Target, the ribosomal protein S18 acetylase RimI from Bacteria: MDQISFRREVRESDVGEVRRLAEATGFFSTPEVEVAGELVLERLGKGPASGYHFLLAENYRGEVLGYSCFGPIPCTRFSFDLYWIIVHPQTQGLGLGKRLMAASEAQIATLGGTRAYIETSSQSLYHPTRRFYERCGYTLEAVLKDFYAPGDDKHIYCKSW
Starting binder, a three-helix minibinder: MSNERFERLVELARAILEFIRSGSASFPTLYKLFEAFLRLVERNVLTDEEREVLYRFAEEMWEAMRKRR

Computed backbone of the complex, before any changes:
């Protein structure tokens, strides 16, 4: 656990790695797991032109214990979306999520981004997710009331640098 | 290469439809899945026929989601 490195190069094996990681959390539906794999395939096939950038947290054995997927928001000059950030349940409480977020933000900055946006729901199910974003220095930028359903607001978090 | 991508997108569309029809998905999850699906359709090089098939799946997803409201 202490020997975690962050890899930017996406490999064919990562299709399986991100699917396995998403499954291991228990939070994602089958189609969400499939989307995770499809985004890796997009990156493999098109490189940076896919608009998907990855950062994979590996231990010294090459096991992927977390990853993020992010990309520039079309028709904006400096804004990025953070599409996915997932850490293995066995690493929870070890700070890997916060480290992965910081590494992702550093890569966004390298790509010319000055801000990152993350969307979530106001529902209680997502409270731990919202707390995680806040601990990473994100602030609630917008609330779109009743966006998903009555009482289920869309929350947009943002961090700039 | 586009045929292989088309077949995987069809499989994804069927999985999303099954998930919607199961009744277990939250609206935030369905919104993200639908958005991701449309982005994948728009960003791939597909024939007009392939794209039309995938948009028909999107219409089925819309109808299935509407019935949940």
């Amino acid at each position: 656990m202490d020997q975690i490195s962050f890899r930017r190069e996406v490999r064919e094996s990562d299709v399986g790695e991100v699917r396995r990681l998403a499954e291991a959390t228990g939070f994602f539906s089958t189609p969400e797991v499939e989307v995770a794999g499809e985004l890796v395939l997009e990156r493999l096939g098109k490189g940076p032109a896919s608009g998907y950038h990855f950062l994979l947290a590996e231990n010294y054995r090459g096991e992927v214990l977390g990853y993020s997927c992010f990309g520039p928001i079309p028709c904006t000059r400096f804004s990025f979306d953070l599409y996915w950030i997932i850490v293995h349940p066995q690493t929870q409480g070890l700070g890997l999520g916060k480290r992965l977020m910081a590494a992702s933000e550093a890569q966004i900055a390298t790509l010319g981004g000055t801000r990152a946006y993350i969307e979530t729901s106001s529902q209680s199910l997502y409270h731990p997710t919202r707390r995680f974003y806040e601990r990473c220095g994100y602030t609630l930028e917008a609330v779109l009331k009743d966006f998903y359903a009555p009482g289920d607001d869309k929350h947009i978090y943002c961090k700039s640098w | 290469m586009s045929n292989e991508r088309f077949e995987r997108l069809v499989e994804l569309a069927r999985a999303i439809l099954e998930f919607i029809r199961s009744g277990s998905a939250s609206f935030p999850t369905l919104y993200k899945l639908f958005e991701a699906f449309l982005r994948l359709v728009e960003r791939n090089v597909l024939t007009d026929e392939e794209r039309e098939v995938l948009y028909r799946f999107a219409e089925e997803m819309w109808e299935a989601m509407r019935k949940r409201r």

RimI is an enzyme that acetylates the ribosomal protein S18. Every structure and every change in binding described here is a computer model's prediction; none was observed in an experiment.

The binder lies against a target helix that offers acids (Glu32, Glu38, Glu42) alongside greasy or flat surface (Pro31, Val35, Leu41). Nearby, target strand and loop residues Ser121, Phe147, Tyr148 and Ala149 form a second patch. In the starting design, binder helix 1 places Arg5 and Arg8 by the acids, with Leu12 on Val35 and Phe19 on Ser29 and Pro31. Binder helix 2 sets Phe27, Pro28 and Tyr31 against the second patch, and Leu33, Ala36 and Leu40 along the target helix. Binder helix 3 has no listed target contact. Each mutant below is compared with the running best, which at first is this starting design.

What does Leu40 to Phe do, in binder helix 2 facing the target helix?

Result: the substitution is favored by the calculation, and the mutant becomes the running best. Leu40 touches only target Glu42, while Phe40 also reaches Val35, Glu38 and Leu39. Arg8 and Arg39 each lose a packing contact, but the larger aromatic side chain probably repays this by covering more of the nonpolar surface.

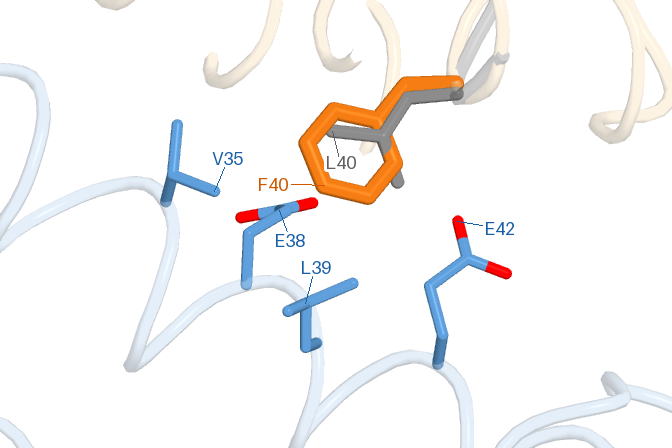
Leu40 to Phe beside target Val35, Glu38, Leu39 and Glu42, with the old side chain gray, the new one orange and the target blue. Each close-up shows one of several predicted models, with close polar atoms joined by dashes; a bond that most other predictions lack is treated as absent in the text.

What if three substitutions arrive together: Arg8 to Met and Phe19 to Ile in helix 1, and Phe27 to Ile at the start of helix 2?

Result: this mutant is expected to be a far weaker binder, and the running best stays. Before the change, Arg8 pairs with target Glu38, Phe19 covers Ser29 and Pro31, and Phe27 rests on Tyr148 and Ala149. Afterwards the model cannot place the binder reliably, so no new contacts can be read. Met cannot replace a positive charge beside an acid, which may contribute, but the three effects are not separated.

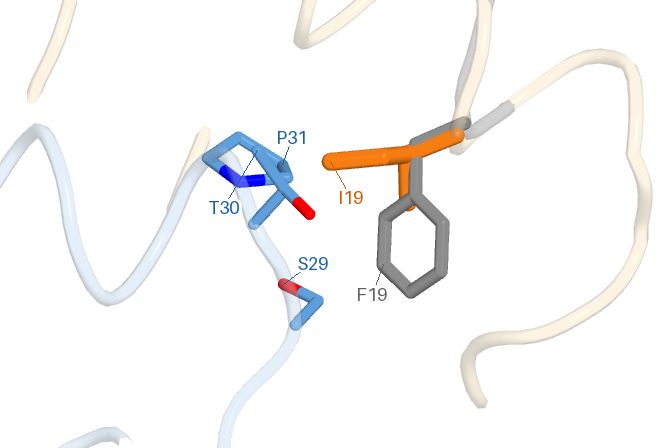
Phe19 to Ile, laid onto the earlier design's pose, near target Ser29, Thr30 and Pro31.

Does Lys32 to Phe, in helix 2 near target Glu32, change anything?

Result: the calculation sees almost no difference, so the substitution is not carried forward. Lys32 makes only marginal contact with Glu32, whereas Phe32 packs against Glu32, Val35 and Trp84 of the target. More contact brings no predicted gain; perhaps giving up a positive charge near an acid offsets it.

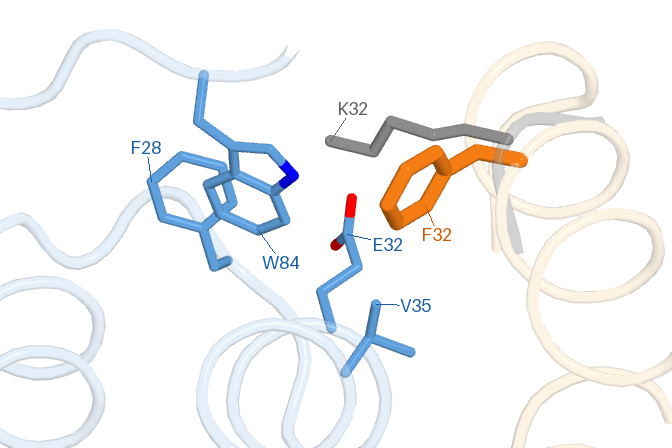
Lys32 to Phe near target Phe28, Glu32, Val35 and Trp84.

Now two small changes: how does the binder respond to Ala15 to Ser in helix 1 plus Thr29 to Ser in helix 2?

Result: the pair is predicted to boost binding and is carried forward. Ala15 only grazes target Pro31, while Ser15 packs against it. Thr29 packs on target Glu32, while Ser29 hydrogen-bonds to it. Arg5 and Arg8 also gain packing on Glu42 and Glu38. The new polar contact with an acid plausibly helps, though the two substitutions are not tested apart.

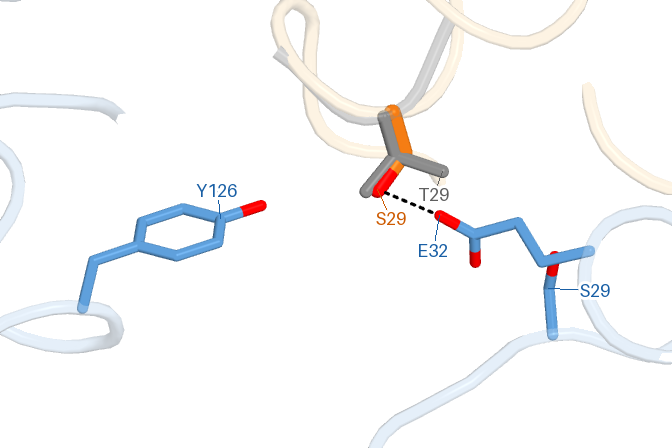
Thr29 to Ser near target Ser29, Glu32 and Tyr126.

What follows from Arg5 to Asp in helix 1, Phe27 to Met and Leu33 to Phe in helix 2, and Asn44 to Glu in the loop after it?

Result: the mutant is strongly disfavored by the calculation, and the running best is kept. Arg5 had paired with target Glu38 and Glu42, Phe27 had covered Tyr148 and Ala149, Leu33 had packed on Pro31 and Glu32, and Asn44 had hydrogen-bonded to Glu42. No dependable placement replaces these. Asp5 and Glu44 would put negative charge where the target is already negative, a likely part of the problem, but the share of each change is unknown.

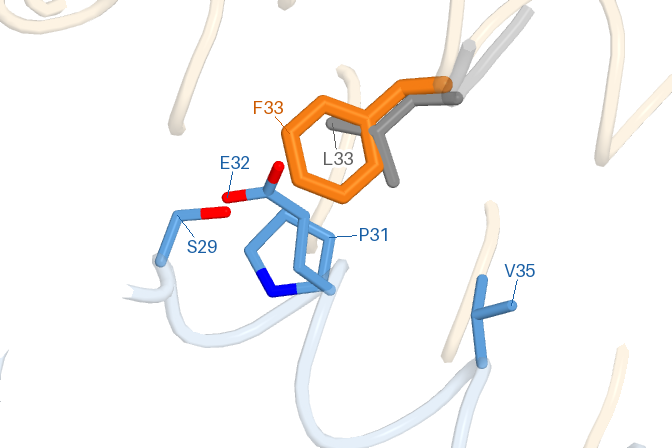
Leu33 to Phe, laid onto the earlier design's pose, near target Ser29, Pro31, Glu32 and Val35.

Can the interface take Leu12 to Arg and Ile16 to Leu in helix 1, together with Phe27 to Val in helix 2 and Asn44 to His in the loop?

Result: binding is predicted to diminish sharply, and none of the four is kept. Leu12 sits on target Pro31 and Val35, Ile16 on Pro31, Phe27 on Tyr148 and Ala149, and Asn44 bonds to Glu42. The mutant's modelled position is too uncertain to show what becomes of them. Arg12 puts a charge in a largely nonpolar spot, a possible but unisolated cause.

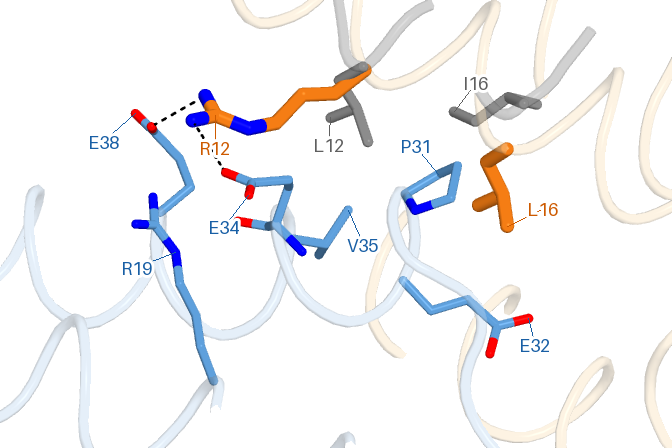
Leu12 to Arg and Ile16 to Leu near target Arg19, Pro31, Glu32, Glu34, Val35 and Glu38.

What if the charge at position 5 in helix 1 is kept but its carrier changes, Arg5 to Lys?

Result: Lys5 is expected to make a stronger binder, and it joins the running best. Both residues form salt bridges with target Glu38 and Glu42, so the essential pairing survives. Asn44 gains a hydrogen bond to target Lys46, while Arg8 loses packing on Glu38 but keeps its salt bridge. These small shifts do not clearly explain the gain.

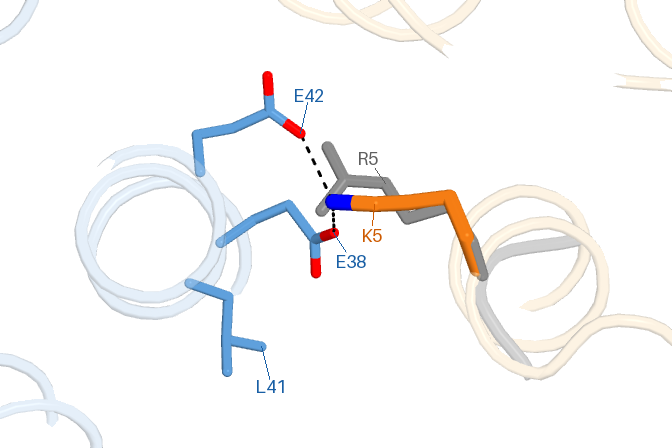
Arg5 to Lys near target Glu38, Leu41 and Glu42.

How do Pro28 to Ser and Tyr31 to His in helix 2 fare, combined with Met65 to Ile in helix 3?

Result: the calculation favors this mutant, which becomes the running best. Pro28 packs on target Ser121, Tyr126, Tyr148 and Asp152; Ser28 keeps only Tyr148 as a packing partner but hydrogen-bonds to Tyr126. His31 stays on Phe147 and Tyr148, as Tyr31 did. Residue 65 has no steady target contact in either form. The side chain of Lys32 now hydrogen-bonds to the backbone of Glu119. Polar contacts may be replacing lost packing, but the three changes share the credit.

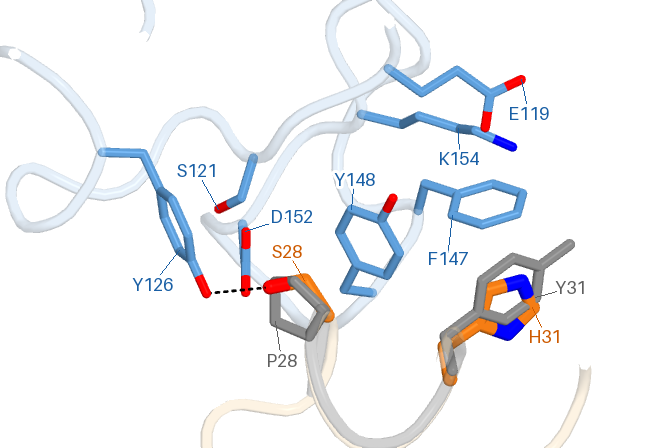
Pro28 to Ser and Tyr31 to His near target Glu119, Ser121, Tyr126, Phe147, Tyr148, Asp152 and Lys154.

Is the long side chain at the end of helix 2 needed? Consider Arg43 to Ala.

Result: predicted binding hardly moves, and the running best stays as it is. The side chain of Arg43 hydrogen-bonds to the backbone of target Ser50, and Ala43 loses that. The binder's own backbone at position 43 still bonds to Lys46. The side-chain bond therefore seems to add little.

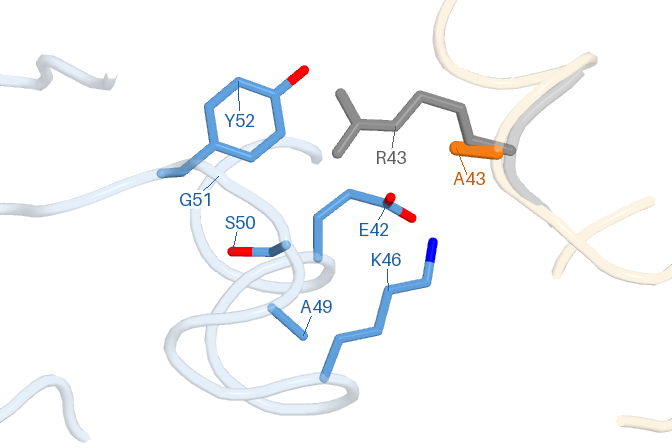
Arg43 to Ala near target Glu42, Lys46, Ala49, Ser50, Gly51 and Tyr52.

What happens with Leu12 to Phe in helix 1 alongside Leu33 to Met and Phe40 to Arg in helix 2?

Result: this is predicted to be a far weaker binder, and it is dropped. Phe12 still packs on target Pro31 and Val35 but leaves Glu34, and Met33 holds on to Pro31 and Glu32. Arg40 keeps Glu38 but gives up Val35, Leu39 and Glu42. Lys5 also loses both salt bridges. Swapping an aromatic ring for a charge on nonpolar surface fits the drop, without proving Arg40 alone responsible.

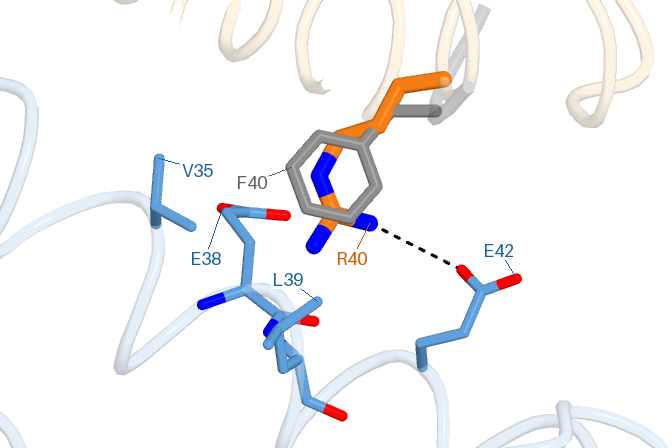
Phe40 to Arg near target Val35, Glu38, Leu39 and Glu42.

Back at position 43, would a greasy side chain do better, with Arg43 to Ile?

Result: the mutant comes out level with the running best, which is retained. Ile43 packs on target Glu42, but the hydrogen bonds to Lys46 and Ser50 both disappear. The exchange appears roughly neutral.

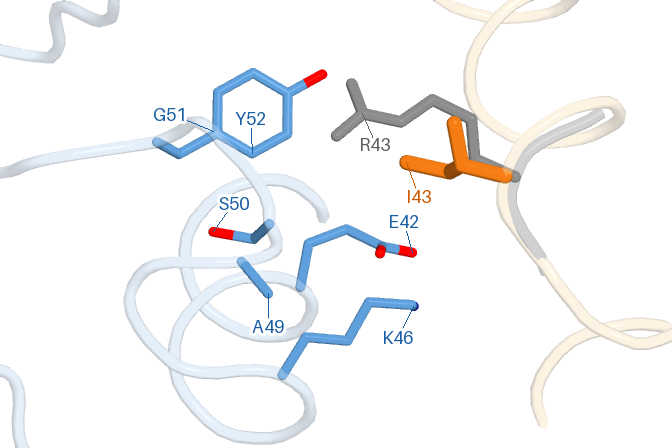
Arg43 to Ile near target Glu42, Lys46, Ala49, Ser50, Gly51 and Tyr52.

And if position 43 stays positive, with Arg43 to Lys?

Result: again there is no meaningful predicted change, and the substitution is not adopted. Lys43 keeps the backbone's bond to target Lys46 but not the side chain's bond to Ser50. Positive charge here seems to matter little.

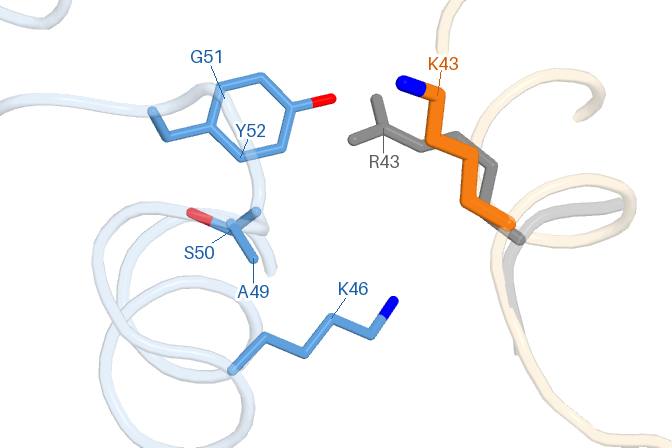
Arg43 to Lys near target Lys46, Ala49, Ser50, Gly51 and Tyr52.

How does the interface take Phe19 to Leu in helix 1 with Ser29 to Asp and Phe40 to Tyr in helix 2?

Result: the calculation strongly disfavors the trio, so the running best stands. Leu19 still packs on target Ser29 and Pro31, and Tyr40 loses only Glu42. Asp29 keeps a bond to Tyr126 but now sits near Glu32 with the same charge, and repulsion there is a plausible cost. Lys32 and Asn44 also lose their bonds to Glu119 and Lys46. The substitutions remain unseparated.

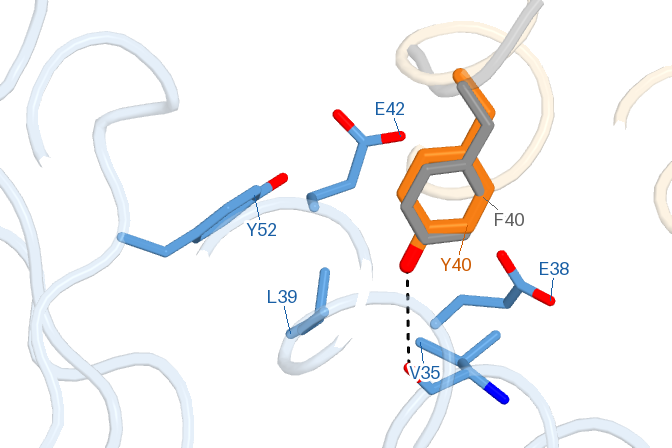
Phe40 to Tyr near target Val35, Glu38, Leu39, Glu42 and Tyr52.

What do Ser15 to Ala and Ile16 to His do, side by side in helix 1?

Result: a much weaker binder is expected, and neither change is kept. Ser15 and Ile16 both pack on target Pro31, but the mutant has no trustworthy modelled placement to compare. His16 is more polar than Ile16, which may suit Pro31 less, though Ala15 could also contribute.

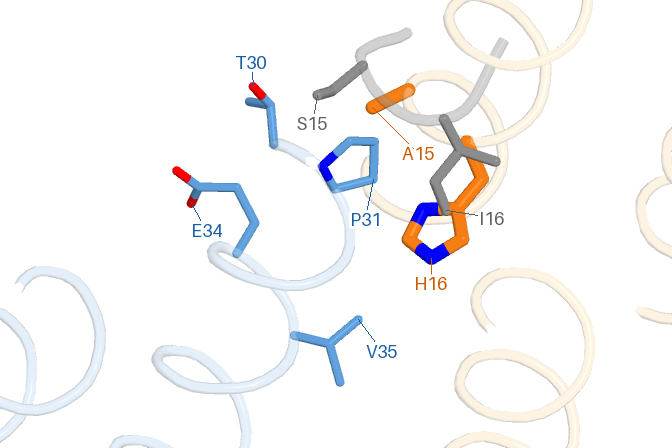
Ser15 to Ala and Ile16 to His near target Thr30, Pro31, Glu34 and Val35.

What comes of Phe27 to Asn and Arg43 to Ala in helix 2, Leu46 to Phe in the following loop and Trp62 to Ala in helix 3?

Result: the combination is predicted to boost binding and becomes the running best. Phe27 packs on target Tyr148 and Ala149; Asn27 keeps Tyr148 and hydrogen-bonds to Asp152. Ser26 also gains packing on Tyr126. Positions 46 and 62 have no steady target contact before or after, and Arg43 to Ala alone was neutral. The new polar bond is a reasonable candidate for the gain, not an established cause.

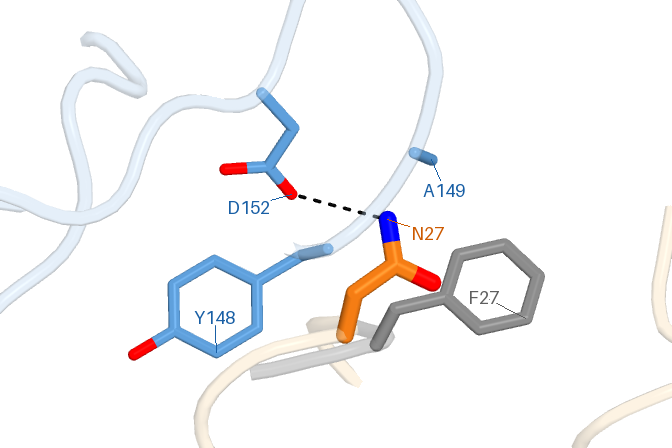
Phe27 to Asn near target Tyr148, Ala149 and Asp152.

Can position 29 in helix 2 hold something bulky, as Ser29 to Tyr, while Phe19 to Ile changes helix 1?

Result: the pair is disfavored by the calculation, and the running best remains. Ile19 scarcely meets target Ser29 and Pro31, where Phe19 packs. Tyr29 bonds to target Ser29 and Glu32 but loses Tyr126. Lys32 trades its bond to Glu119 for contacts with Tyr83 and Trp84. Lost packing by the smaller Ile19 may matter, but the pair is not split.

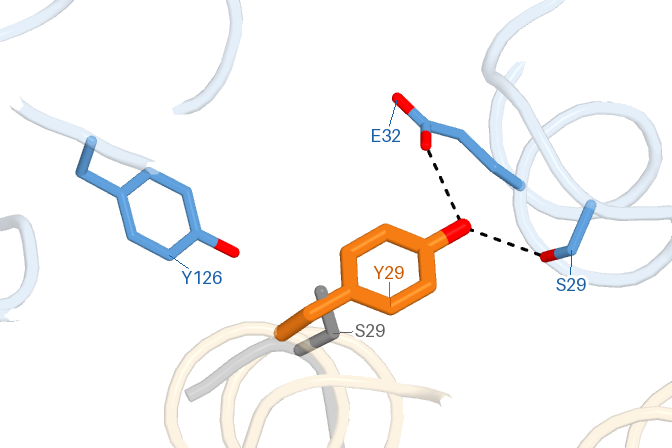
Ser29 to Tyr near target Ser29, Glu32 and Tyr126.

What if position 19 in helix 1 becomes acidic, Phe19 to Asp?

Result: predicted binding is essentially unchanged, and Phe19 stays. Asp19 still packs on target Pro31 and hydrogen-bonds to target Ser29, while binder Ser29 loses its bond to Tyr126. The polar contact may make up for the missing ring.

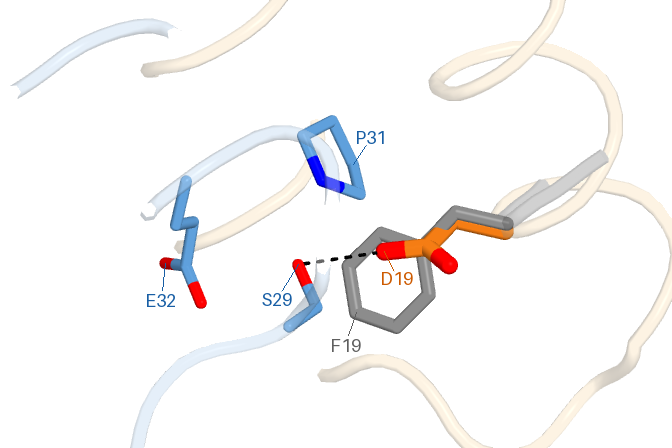
Phe19 to Asp near target Ser29, Pro31 and Glu32.

Finally, does one extra methyl group matter in the loop before helix 2, with Ser26 to Thr?

Result: the two are expected to bind about equally well, and Ser26 is retained. Either residue hydrogen-bonds to and packs on target Tyr126, consistent with the even outcome.

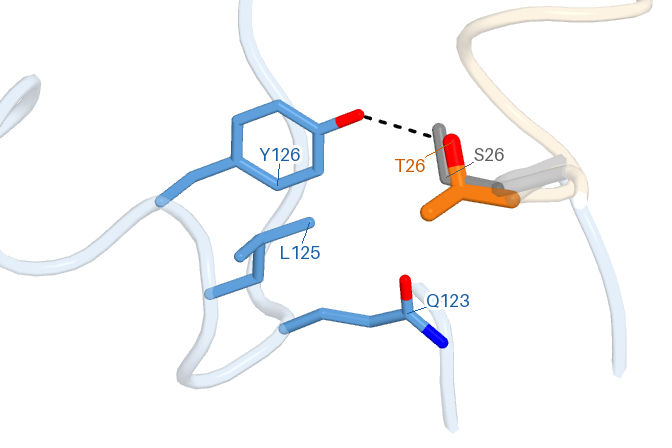
Ser26 to Thr near target Gln123, Leu125 and Tyr126.

The overall best is therefore the mutant that brought in Asn27, Ala43, Phe46 and Ala62, and it is predicted to bind far better than the starting design.

Final design: MSNEKFERLVELARSILEFIRSGSASNSSLHKLFEAFLRFVEANVFTDEEREVLYRFAEEMAEAIRKRR

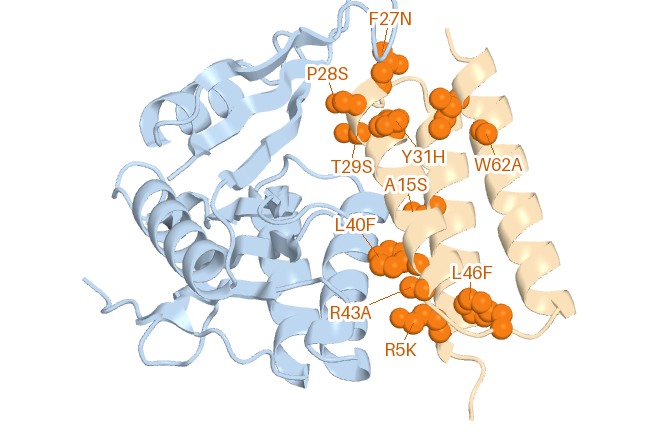
The whole final complex, with the target pale blue, the binder pale orange and side chains that differ from the start shown as orange spheres.

What does this target want from a binder? The predictions favor positive charge at positions 5 and 8, facing target Glu38 and, for Lys5, Glu42. Lys does better than Arg at 5, while the mutants carrying Asp5 or Met8 fail in mixed company. Along the target helix, they favor nonpolar side chains at 12, 16, 33 and 40, over Pro31, Val35 and Leu39. Phe40 is the clearest case, since it helps alone; Arg40 and Tyr40 appear only in losing combinations.

At the second patch, small or polar residues seem to suit positions 26 to 29: Ser26, Asn27, Ser28 and Ser29 reach Tyr126, Tyr148, Asp152 and Glu32. Most of these arrived in groups, so their separate worth is uncertain. His31 keeps its place on Phe147 and Tyr148, and Asn44 is best left near Glu42 and Lys46.

Some positions are forgiving. Position 43 accepts Arg, Ala, Ile or Lys, position 26 accepts Ser or Thr, and position 19 accepts Phe or Asp, although Ile19 and Leu19 occur only in weaker combinations. Phe32 was also neutral, but before Lys32 gained its bond to Glu119.

The main things to avoid are added negative charge facing the target's acids at 5 or 29, and charged or strongly polar side chains over the nonpolar stretch at 12, 16 or 40. These cautions rest on combined substitutions, so they are sensible leads to test one at a time.